# Side-chain replacements in a nanobody against a YafQ family toxin

The site on this bacterial YafQ family toxin, part of a type II toxin-antitoxin system, mixes hydrophobic side chains with lysines and arginines. A binder must cover the nonpolar surface without stripping water from charges that it leaves unpaired.

Target sequence: MRKVSRTTQFKKDVKRIQKRGKRFDTFKSIIIQLAKGEKLSERFRDHALVGEYKGSRECHIEPDWLLIYELTDDEIVLVRTGSHADLFK

Starting nanobody (VHH) sequence: EVQLVESGGGVVQPGRSLRLSCAASGFNLSDYDMHWVRQAPGKGLEWIGNIRMGGSTKYNPSLKSLVTISRDDSTNTLYLQMNSLRAEDTAIYYCARSDIFSDDLDYWGKGTLVTVSS

Co-folded model of the target and the binder:
């Protein structure tokens, strides 16, 4: 089972999403699956990022709710979460 | 509904070892980060360490060689092993929970008292 770490920006992102009243059940399930090394359902559209984001992955908790994370040898780093507007504005 | 109950405290002689338990109910320990925190008489809270979802542990550097945190998912129980106890280890010991999204401790046990008699 992989270690789970969080960046400072991820913690801020979570607080923002919580204030919007979002439910975190699906998000927690995704993190548990990733920590166990399980493949996510195709509906989460999990994929590696390329170019300037090489080394990161992205999945869709909801159509406009993204998780950006990195995988290392034995660790998952939760980098960012939020809507497209939150992350790319 | 969410409860944390510490046990295993008591009076121990210096130099001895002690294992504390924290029985959890209302949630699965393996889905959360679990922490041990202590408070010596007249002092503030001191973080001892945690065990994260995924099983990794991290310790207060000043206590790292003296403590070990583990859990048993089948019994939903968190443990703190303390070795080479000294009078300065006298404290109320708490277990506490945080989720994987934040470092905020949302549920605490009532604590168990450990007294190391000199």
């Amino acid at each position: 089972m992989r270690k789970v770490s969080r960046t400072t920006q991820f913690k801020k992102d979570v607080k923002r999403i919580q204030k919007r009243g979002k439910r975190f059940d699906t998000f927690k399930s995704i993190i548990i699956q990733l920590a166990k090394g399980e493949k996510l359902s195709e509906r989460f559209r999990d994929h590696a990022l390329v170019g300037e984001y090489k080394g990161s992955r992205e999945c869709h908790i909801e159509p406009d709710w993204l998780l950006i994370y990195e995988l290392t040898d034995d660790e998952i780093v939760l980098v960012r979460t939020g809507s497209h507007a939150d992350l790319f504005k | 509904e969410v409860q944390l109950v510490e046990s295993g405290g008591g009076v121990v002689q210096p130099g001895r070892s002690l294992r504390l338990s924290c029985a959890a109910s209302g949630f699965n320990l393996s889905d959360y980060d679990m922490h041990w925190v202590r408070q010596a008489p007249g002092k503030g809270l001191e973080w001892i360490g945690n065990i994260r979802m995924g099983g990794s542990t991290k310790y207060n550097p000043s206590l790292k060689s003296l403590v070990t945190i583990s859990r048993d998912d089948s019994t939903n129980t968190l443990y703190l092993q303390m070795n080479s106890l000294r009078a300065e280890d006298t404290a109320i010991y708490y277990c506490a929970r945080s989720d994987i999204f934040s470092d905020d401790l949302d549920y605490w046990g009532k604590g168990t008292l450990v007294t190391v008699s000199s």

All structures and binding outcomes here are computed, and none is measured. Residues are numbered sequentially along each chain, not by an antibody scheme. Each step modifies the current lead, the best design up to that point.

## Step 1: S102D

Ser102 lies in the binder's CDR3, and its contacts are unknown because the starting design cannot be placed reliably on the target. On this prediction, S102D would make binding stronger, and it is kept. Asp102 forms a backbone hydrogen bond with target Arg6 and a hydrogen bond with target Gln18. An acidic residue plausibly suits this basic surface.

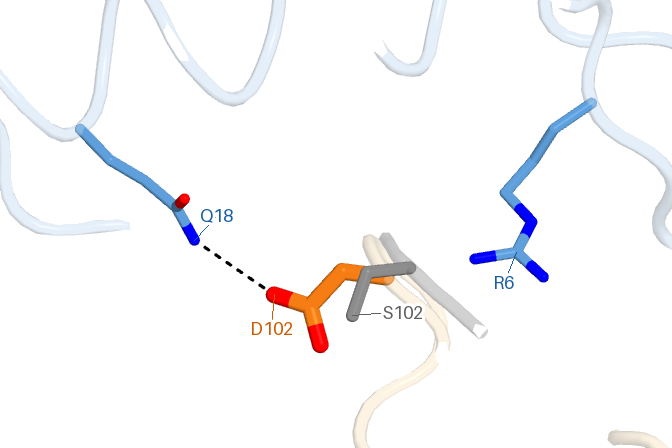
S102D beside target Arg6 and Gln18, with the old side chain gray, the new one orange and target residues blue. Throughout, dashed lines are the polar contacts of just the one model drawn; a bond that most other predictions lack is treated as absent in the text.

## Step 2: G54M, I100F and F101M

In CDR2, Gly54 grazes the target's first three residues. In CDR3, Ile100 makes a backbone hydrogen bond to target Arg6 and rests against Ile31, while Phe101 contacts target Phe10, Val14, Phe24, Phe27, Lys28 and Ile31. The predicted binding call is a loss, so the lead stands.

The binder adopts a different pose: Met54 meets target Lys28, Ile31 and Ile32, Phe100 takes over part of the hydrophobic patch, and Met101 moves to target Ser5 and Arg6. Moving the aromatic ring along the loop may force a poorer fit.

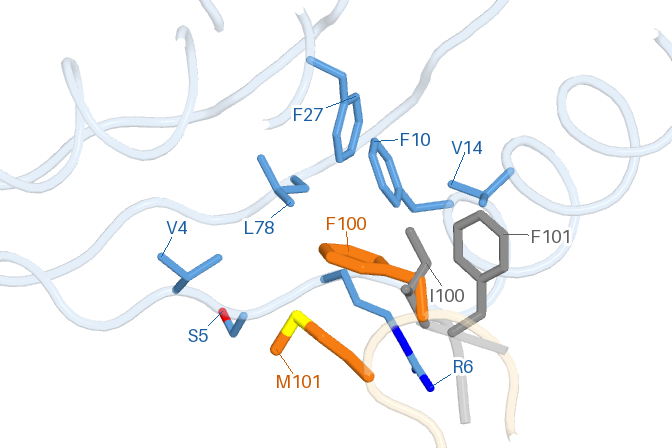
F101M and I100F, with the old binder laid onto the new pose, near target Arg6, Phe10, Val14 and Phe27.

## Step 3: D103Y

Asp103 in CDR3 forms salt bridges with target Arg6 and Lys11. With D103Y in place, predicted binding is far weaker than for the current lead. The variant has no dependable pose, probably because neutral, bulky tyrosine cannot pair with these positive charges.

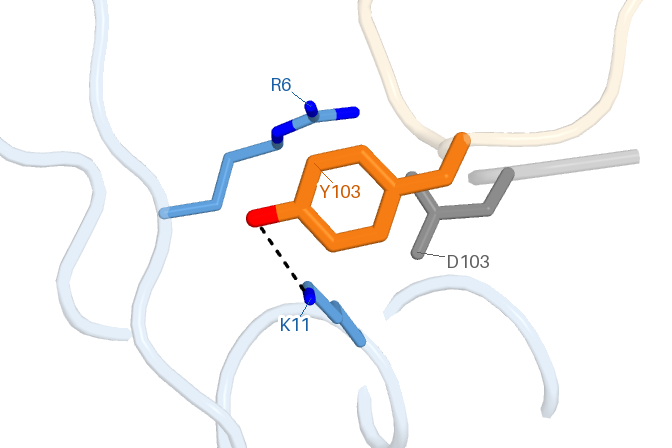
D103Y with target Arg6 and Lys11.

## Step 4: S30N

Ser30 in CDR1 only brushes target Met1. On this prediction, S30N would make binding essentially no different, and serine stays. Asn30 is equally peripheral, which likely explains the tolerance.

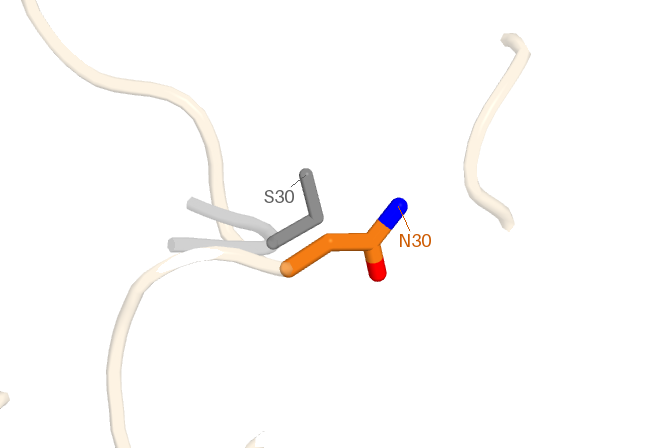
S30N, with no target residue close enough to be drawn.

## Step 5: G54L, F101L and D103Y

Binder Gly54 skirts the target's N-terminus, Phe101 occupies the hydrophobic patch, and Asp103 pairs with target Arg6 and Lys11. The computed binding call is a large loss, and the set is dropped. No reliable complex emerges. D103Y alone has this effect, so the leucines cannot be judged.

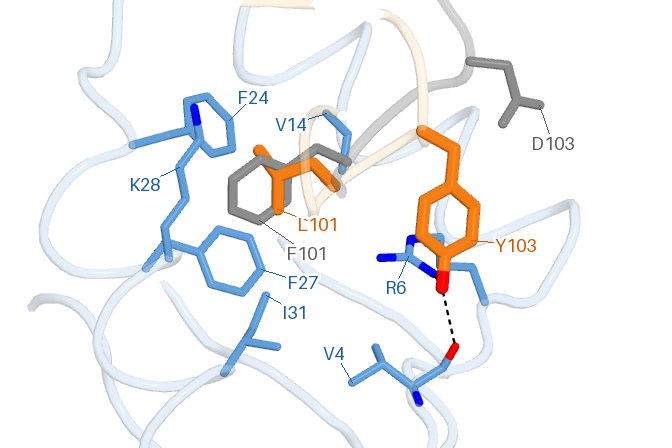
F101L and D103Y near target Arg6, Val14, Phe24, Phe27 and Ile31.

## Step 6: D31F, S56W and K58N

Asp31 in CDR1 makes a backbone hydrogen bond to target Lys28 and touches Ile32. In CDR2, Ser56 lies against target Lys3, and Lys58 has no consistent partner. With these replacements, predicted binding is stronger than for the current lead, and all three carry forward.

Phe31 keeps the aspartate's contacts and adds target Met1, Trp56 rests on target Lys3, and Asn58 remains unengaged. The rings may bury more nonpolar surface, and removing a lysine may ease repulsion, but the contributions cannot be separated.

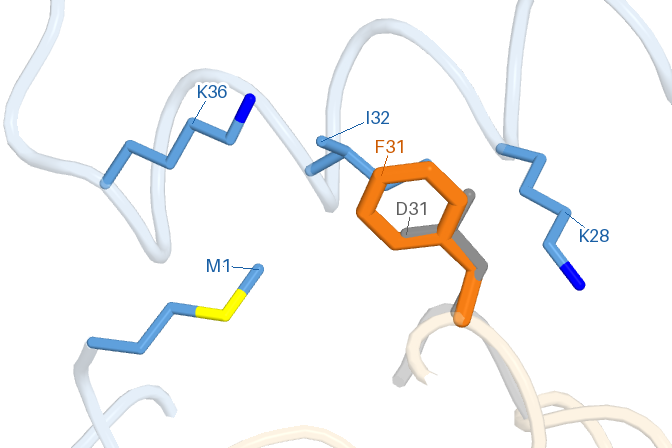
D31F with target Met1, Lys28, Ile32 and Lys36.

## Step 7: R52V

Arg52 in CDR2 hydrogen bonds to the backbone of target Val4 and sits near the like charge of target Arg6. On this prediction, R52V would make binding far weaker, and it is discarded. The binder no longer docks convincingly. Valine removes the repulsion, but its short, nonpolar side chain presumably cannot sustain the link to the target's strand.

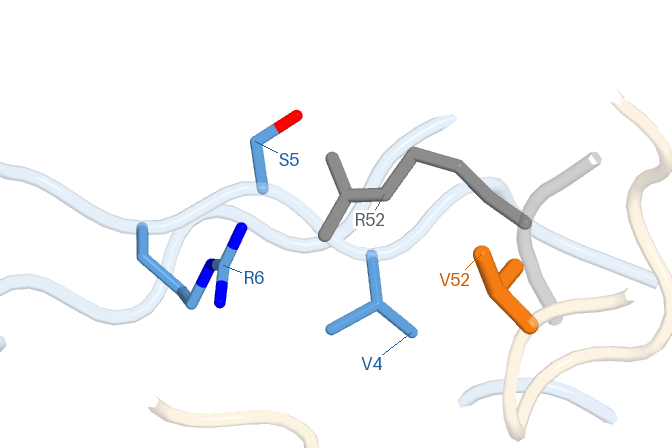
R52V beside target Val4, Ser5 and Arg6.

## Step 8: R52E

The same Arg52, bonded to target Val4 and close to Arg6, now becomes glutamate. The predicted binding call for R52E is a gain, and it joins the lead.

Glu52 keeps a hydrogen bond to the Val4 backbone. Elsewhere, binder Phe31 and Met53 gain packing with target Lys28, and Met53 also with Ile31. Binder Phe101 loses contact with target Ile31, and binder Asp104 loses a salt bridge to target Lys15. The likely advantage is a retained polar link with a charge that complements Arg6.

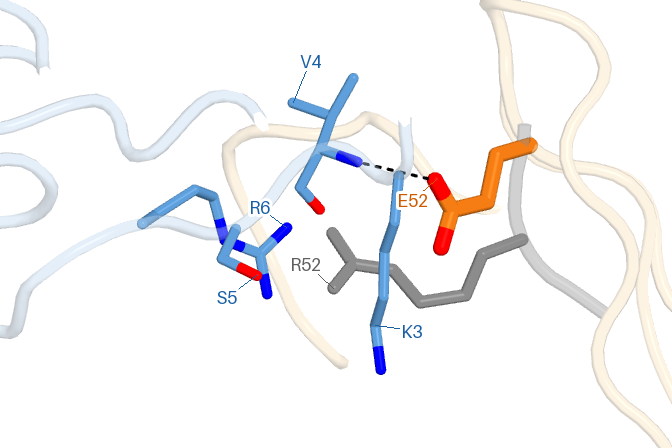
R52E beside target Lys3, Val4, Ser5 and Arg6.

## Step 9: Y32Q, D99G and D103N

Tyr32 in CDR1 lightly touches target Lys28. In CDR3, Asp99 forms a salt bridge with that lysine, and Asp103 with target Arg6 and Lys11. With these replacements, modelled binding is far weaker than for the current lead. The pose becomes uncertain. Losing both carboxylates is the probable cause, although no replacement is isolated.

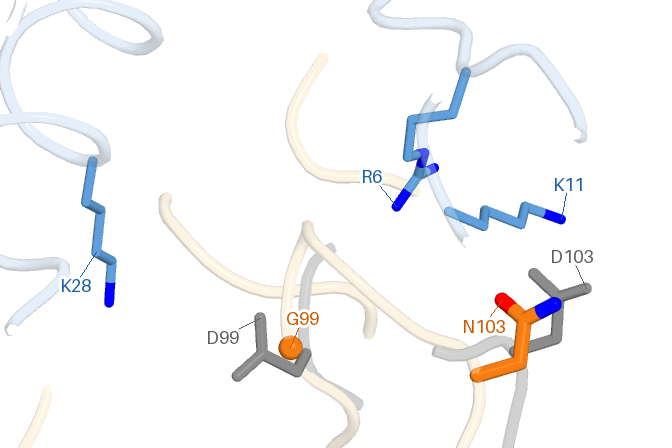
D103N and D99G with target Arg6, Lys11 and Lys28.

## Step 10: I100Q

Binder Ile100 holds target Arg6 through a backbone hydrogen bond. On this prediction, I100Q would make binding far weaker, so isoleucine stays. Gln100 preserves that bond, contacts target Val4 and hydrogen bonds to its backbone, so the contacts do not explain the loss. One possibility is the cost of burying an amide in nonpolar surroundings.

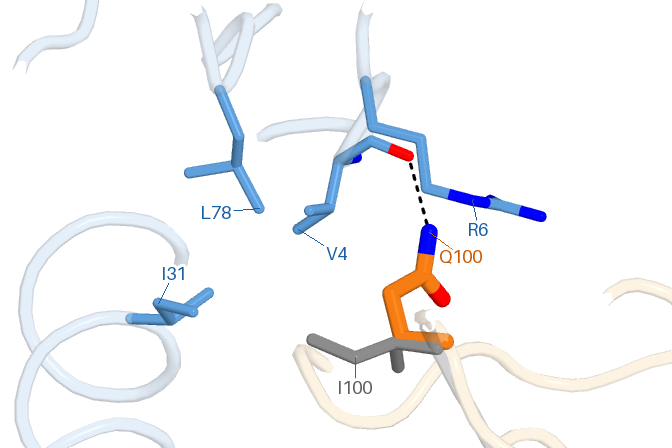
I100Q among target Val4, Arg6, Ile31 and Leu78.

## Step 11: I100V

Binder Ile100, with its backbone bond to target Arg6, is next shortened by one carbon. The computed binding call for I100V is no appreciable change, and the lead stands. Val100 keeps the bond, suggesting that either branched aliphatic side chain suffices.

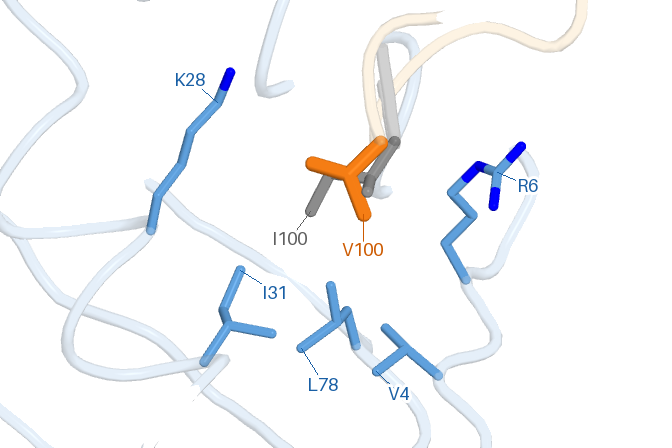
I100V among target Val4, Arg6, Lys28, Ile31 and Leu78.

## Step 12: S30M

Binder Ser30 now makes glancing contact with target Ile32. With S30M in place, predicted binding is about the same as for the current lead, which is retained. Met30 also just skims Ile32, so its extra length apparently buries little.

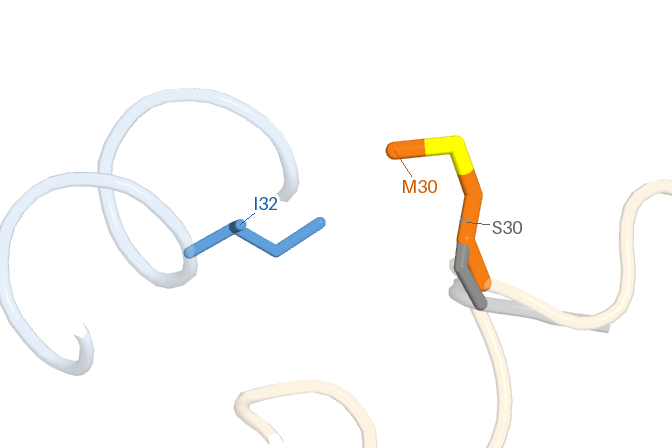
S30M near target Ile32.

## Step 13: S30F, N58F and D99I

Binder Ser30 and Asn58 have marginal contacts with target Ile32 and Lys3, respectively, while Asp99 pairs with target Lys28. On this prediction, the set would make binding far weaker, and it is dropped. No trustworthy pose results. As in step 9, loss of the Asp99 salt bridge is a suspect, though the new rings could also interfere.

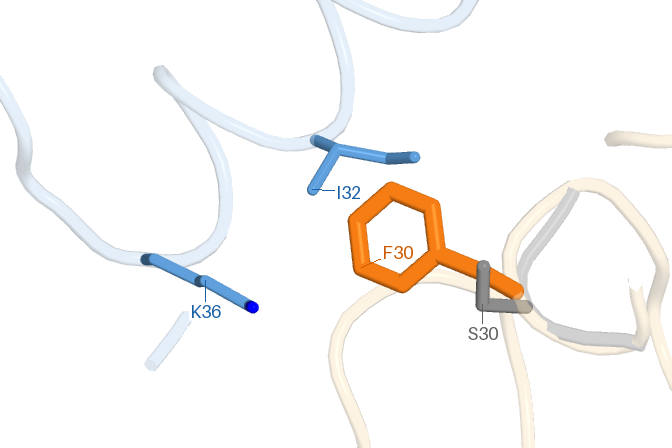
S30F, with the variant laid onto the earlier design's pose, near target Ile32 and Lys36.

## Step 14: G55I, W56T and F101Y

In CDR2, Gly55 grazes target Met1, and Trp56 covers target Met1, Arg2, Lys3 and Asp74. Binder Phe101 sits in the hydrophobic patch. The predicted binding call is a loss, leaving the lead unchanged.

Tyr101 keeps the phenylalanine's partners, but neither Ile55 nor Thr56 engages the target consistently. The pose shifts: binder Glu52 loses its bond to target Val4, and target Lys28 trades packing with binder Phe31 and Met53 for packing with Asp99. Removing the broad tryptophan ring may be responsible, though the other replacements could contribute.

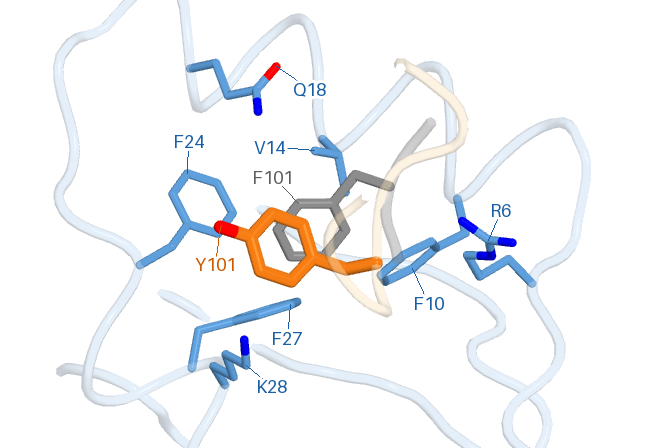
F101Y among target Phe10, Val14, Phe24, Phe27 and Lys28.

## Step 15: S30D, F31L and Y32H

In CDR1, Phe31 lies against target Lys28 and Ile32, with a backbone hydrogen bond to Lys28. Its neighbours Ser30 and Tyr32 only brush Ile32 and Lys28, respectively. With these replacements, expected binding is far weaker than for the current lead. The binder cannot be placed with confidence. Disturbed packing against the target helix is plausible, but no single replacement can be blamed.

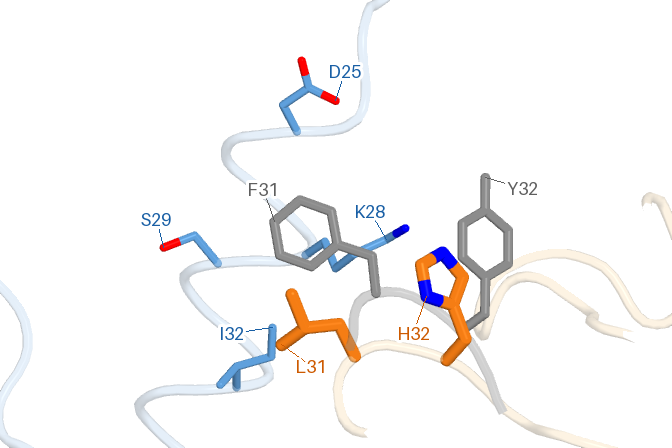
F31L and Y32H near target Asp25, Lys28, Ser29 and Ile32.

## Step 16: M53A

Met53 in CDR2 presses against target Lys28, Ile31 and Ile32. On this prediction, M53A would make binding stronger, and it is kept. Ala53 touches only Ile32, while binder Phe101 regains target Ile31. The smaller side chain may leave room for CDR3 to settle against the helix.

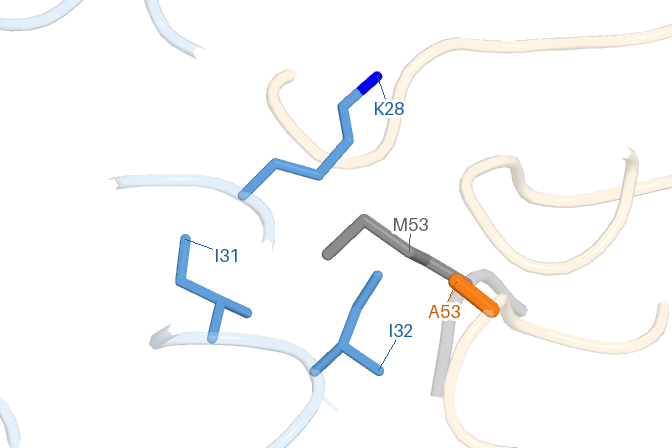
M53A with target Lys28, Ile31 and Ile32.

## Step 17: D33F, T57L and I100V

Asp33 in CDR1 and Thr57 in CDR2 lack consistent target partners. Binder Ile100 bonds to target Arg6 through the backbone and now contacts Lys28, Ile31 and Ile32. The predicted binding call is a gain, and all three are adopted.

Phe33 reaches target Val4, Leu57 stays unengaged, and Val100 keeps the isoleucine's contacts except Ile32. Binder Tyr32 gains a hydrogen bond to target Lys28. Since I100V alone is neutral in an earlier lead, the new Phe33 packing is a plausible but unisolated contributor.

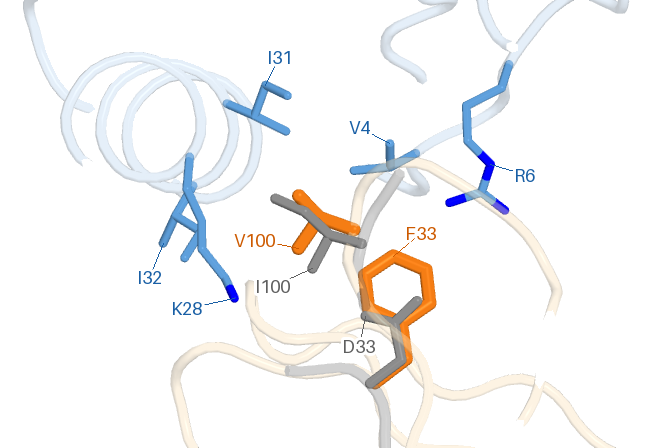
I100V and D33F with target Val4, Arg6, Lys28, Ile31 and Ile32.

## The resulting design

The best design combines D31F, D33F, R52E, M53A, S56W, T57L, K58N, I100V and S102D. It is predicted to bind far better than the starting nanobody, with a confidently modelled interface.

Final sequence: EVQLVESGGGVVQPGRSLRLSCAASGFNLSFYFMHWVRQAPGKGLEWIGNIEAGGWLNYNPSLKSLVTISRDDSTNTLYLQMNSLRAEDTAIYYCARSDVFDDDLDYWGKGTLVTVSS

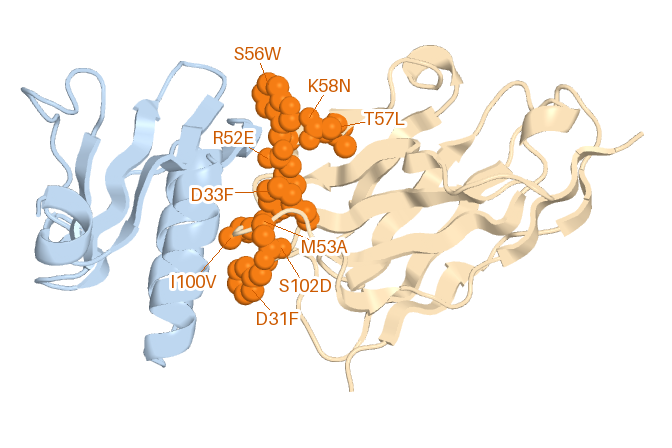
The final complex, with the target pale blue, the binder pale orange and side chains that differ from the start as orange spheres.

## What this target wants from a binder

The predictions favor a hydrophobic CDR3 tip flanked by acids. Binder Phe101 fills the patch around target Val14, Phe24, Phe27 and Ile31, beside isoleucine or valine at position 100. Binder Asp99 pairs with target Lys28, and Asp103 with target Arg6 and Lys11, although only Asp103 is tested alone. Asp102 helps establish a pose but is not among the final contacts.

Around this core, the favored binder has glutamate at 52 against the target's Val4 backbone and a small residue at 53. Its aromatics at 31, 33 and 56, each introduced alongside other replacements, cover target Ile32, Val4 and the N-terminus. Binder position 30 tolerates asparagine or methionine without benefit.

The predictions argue against removing the salt-bridging aspartates, placing glutamine at 100 or valine at 52, and making combined replacements that strip the rings from 31, 56 or 101.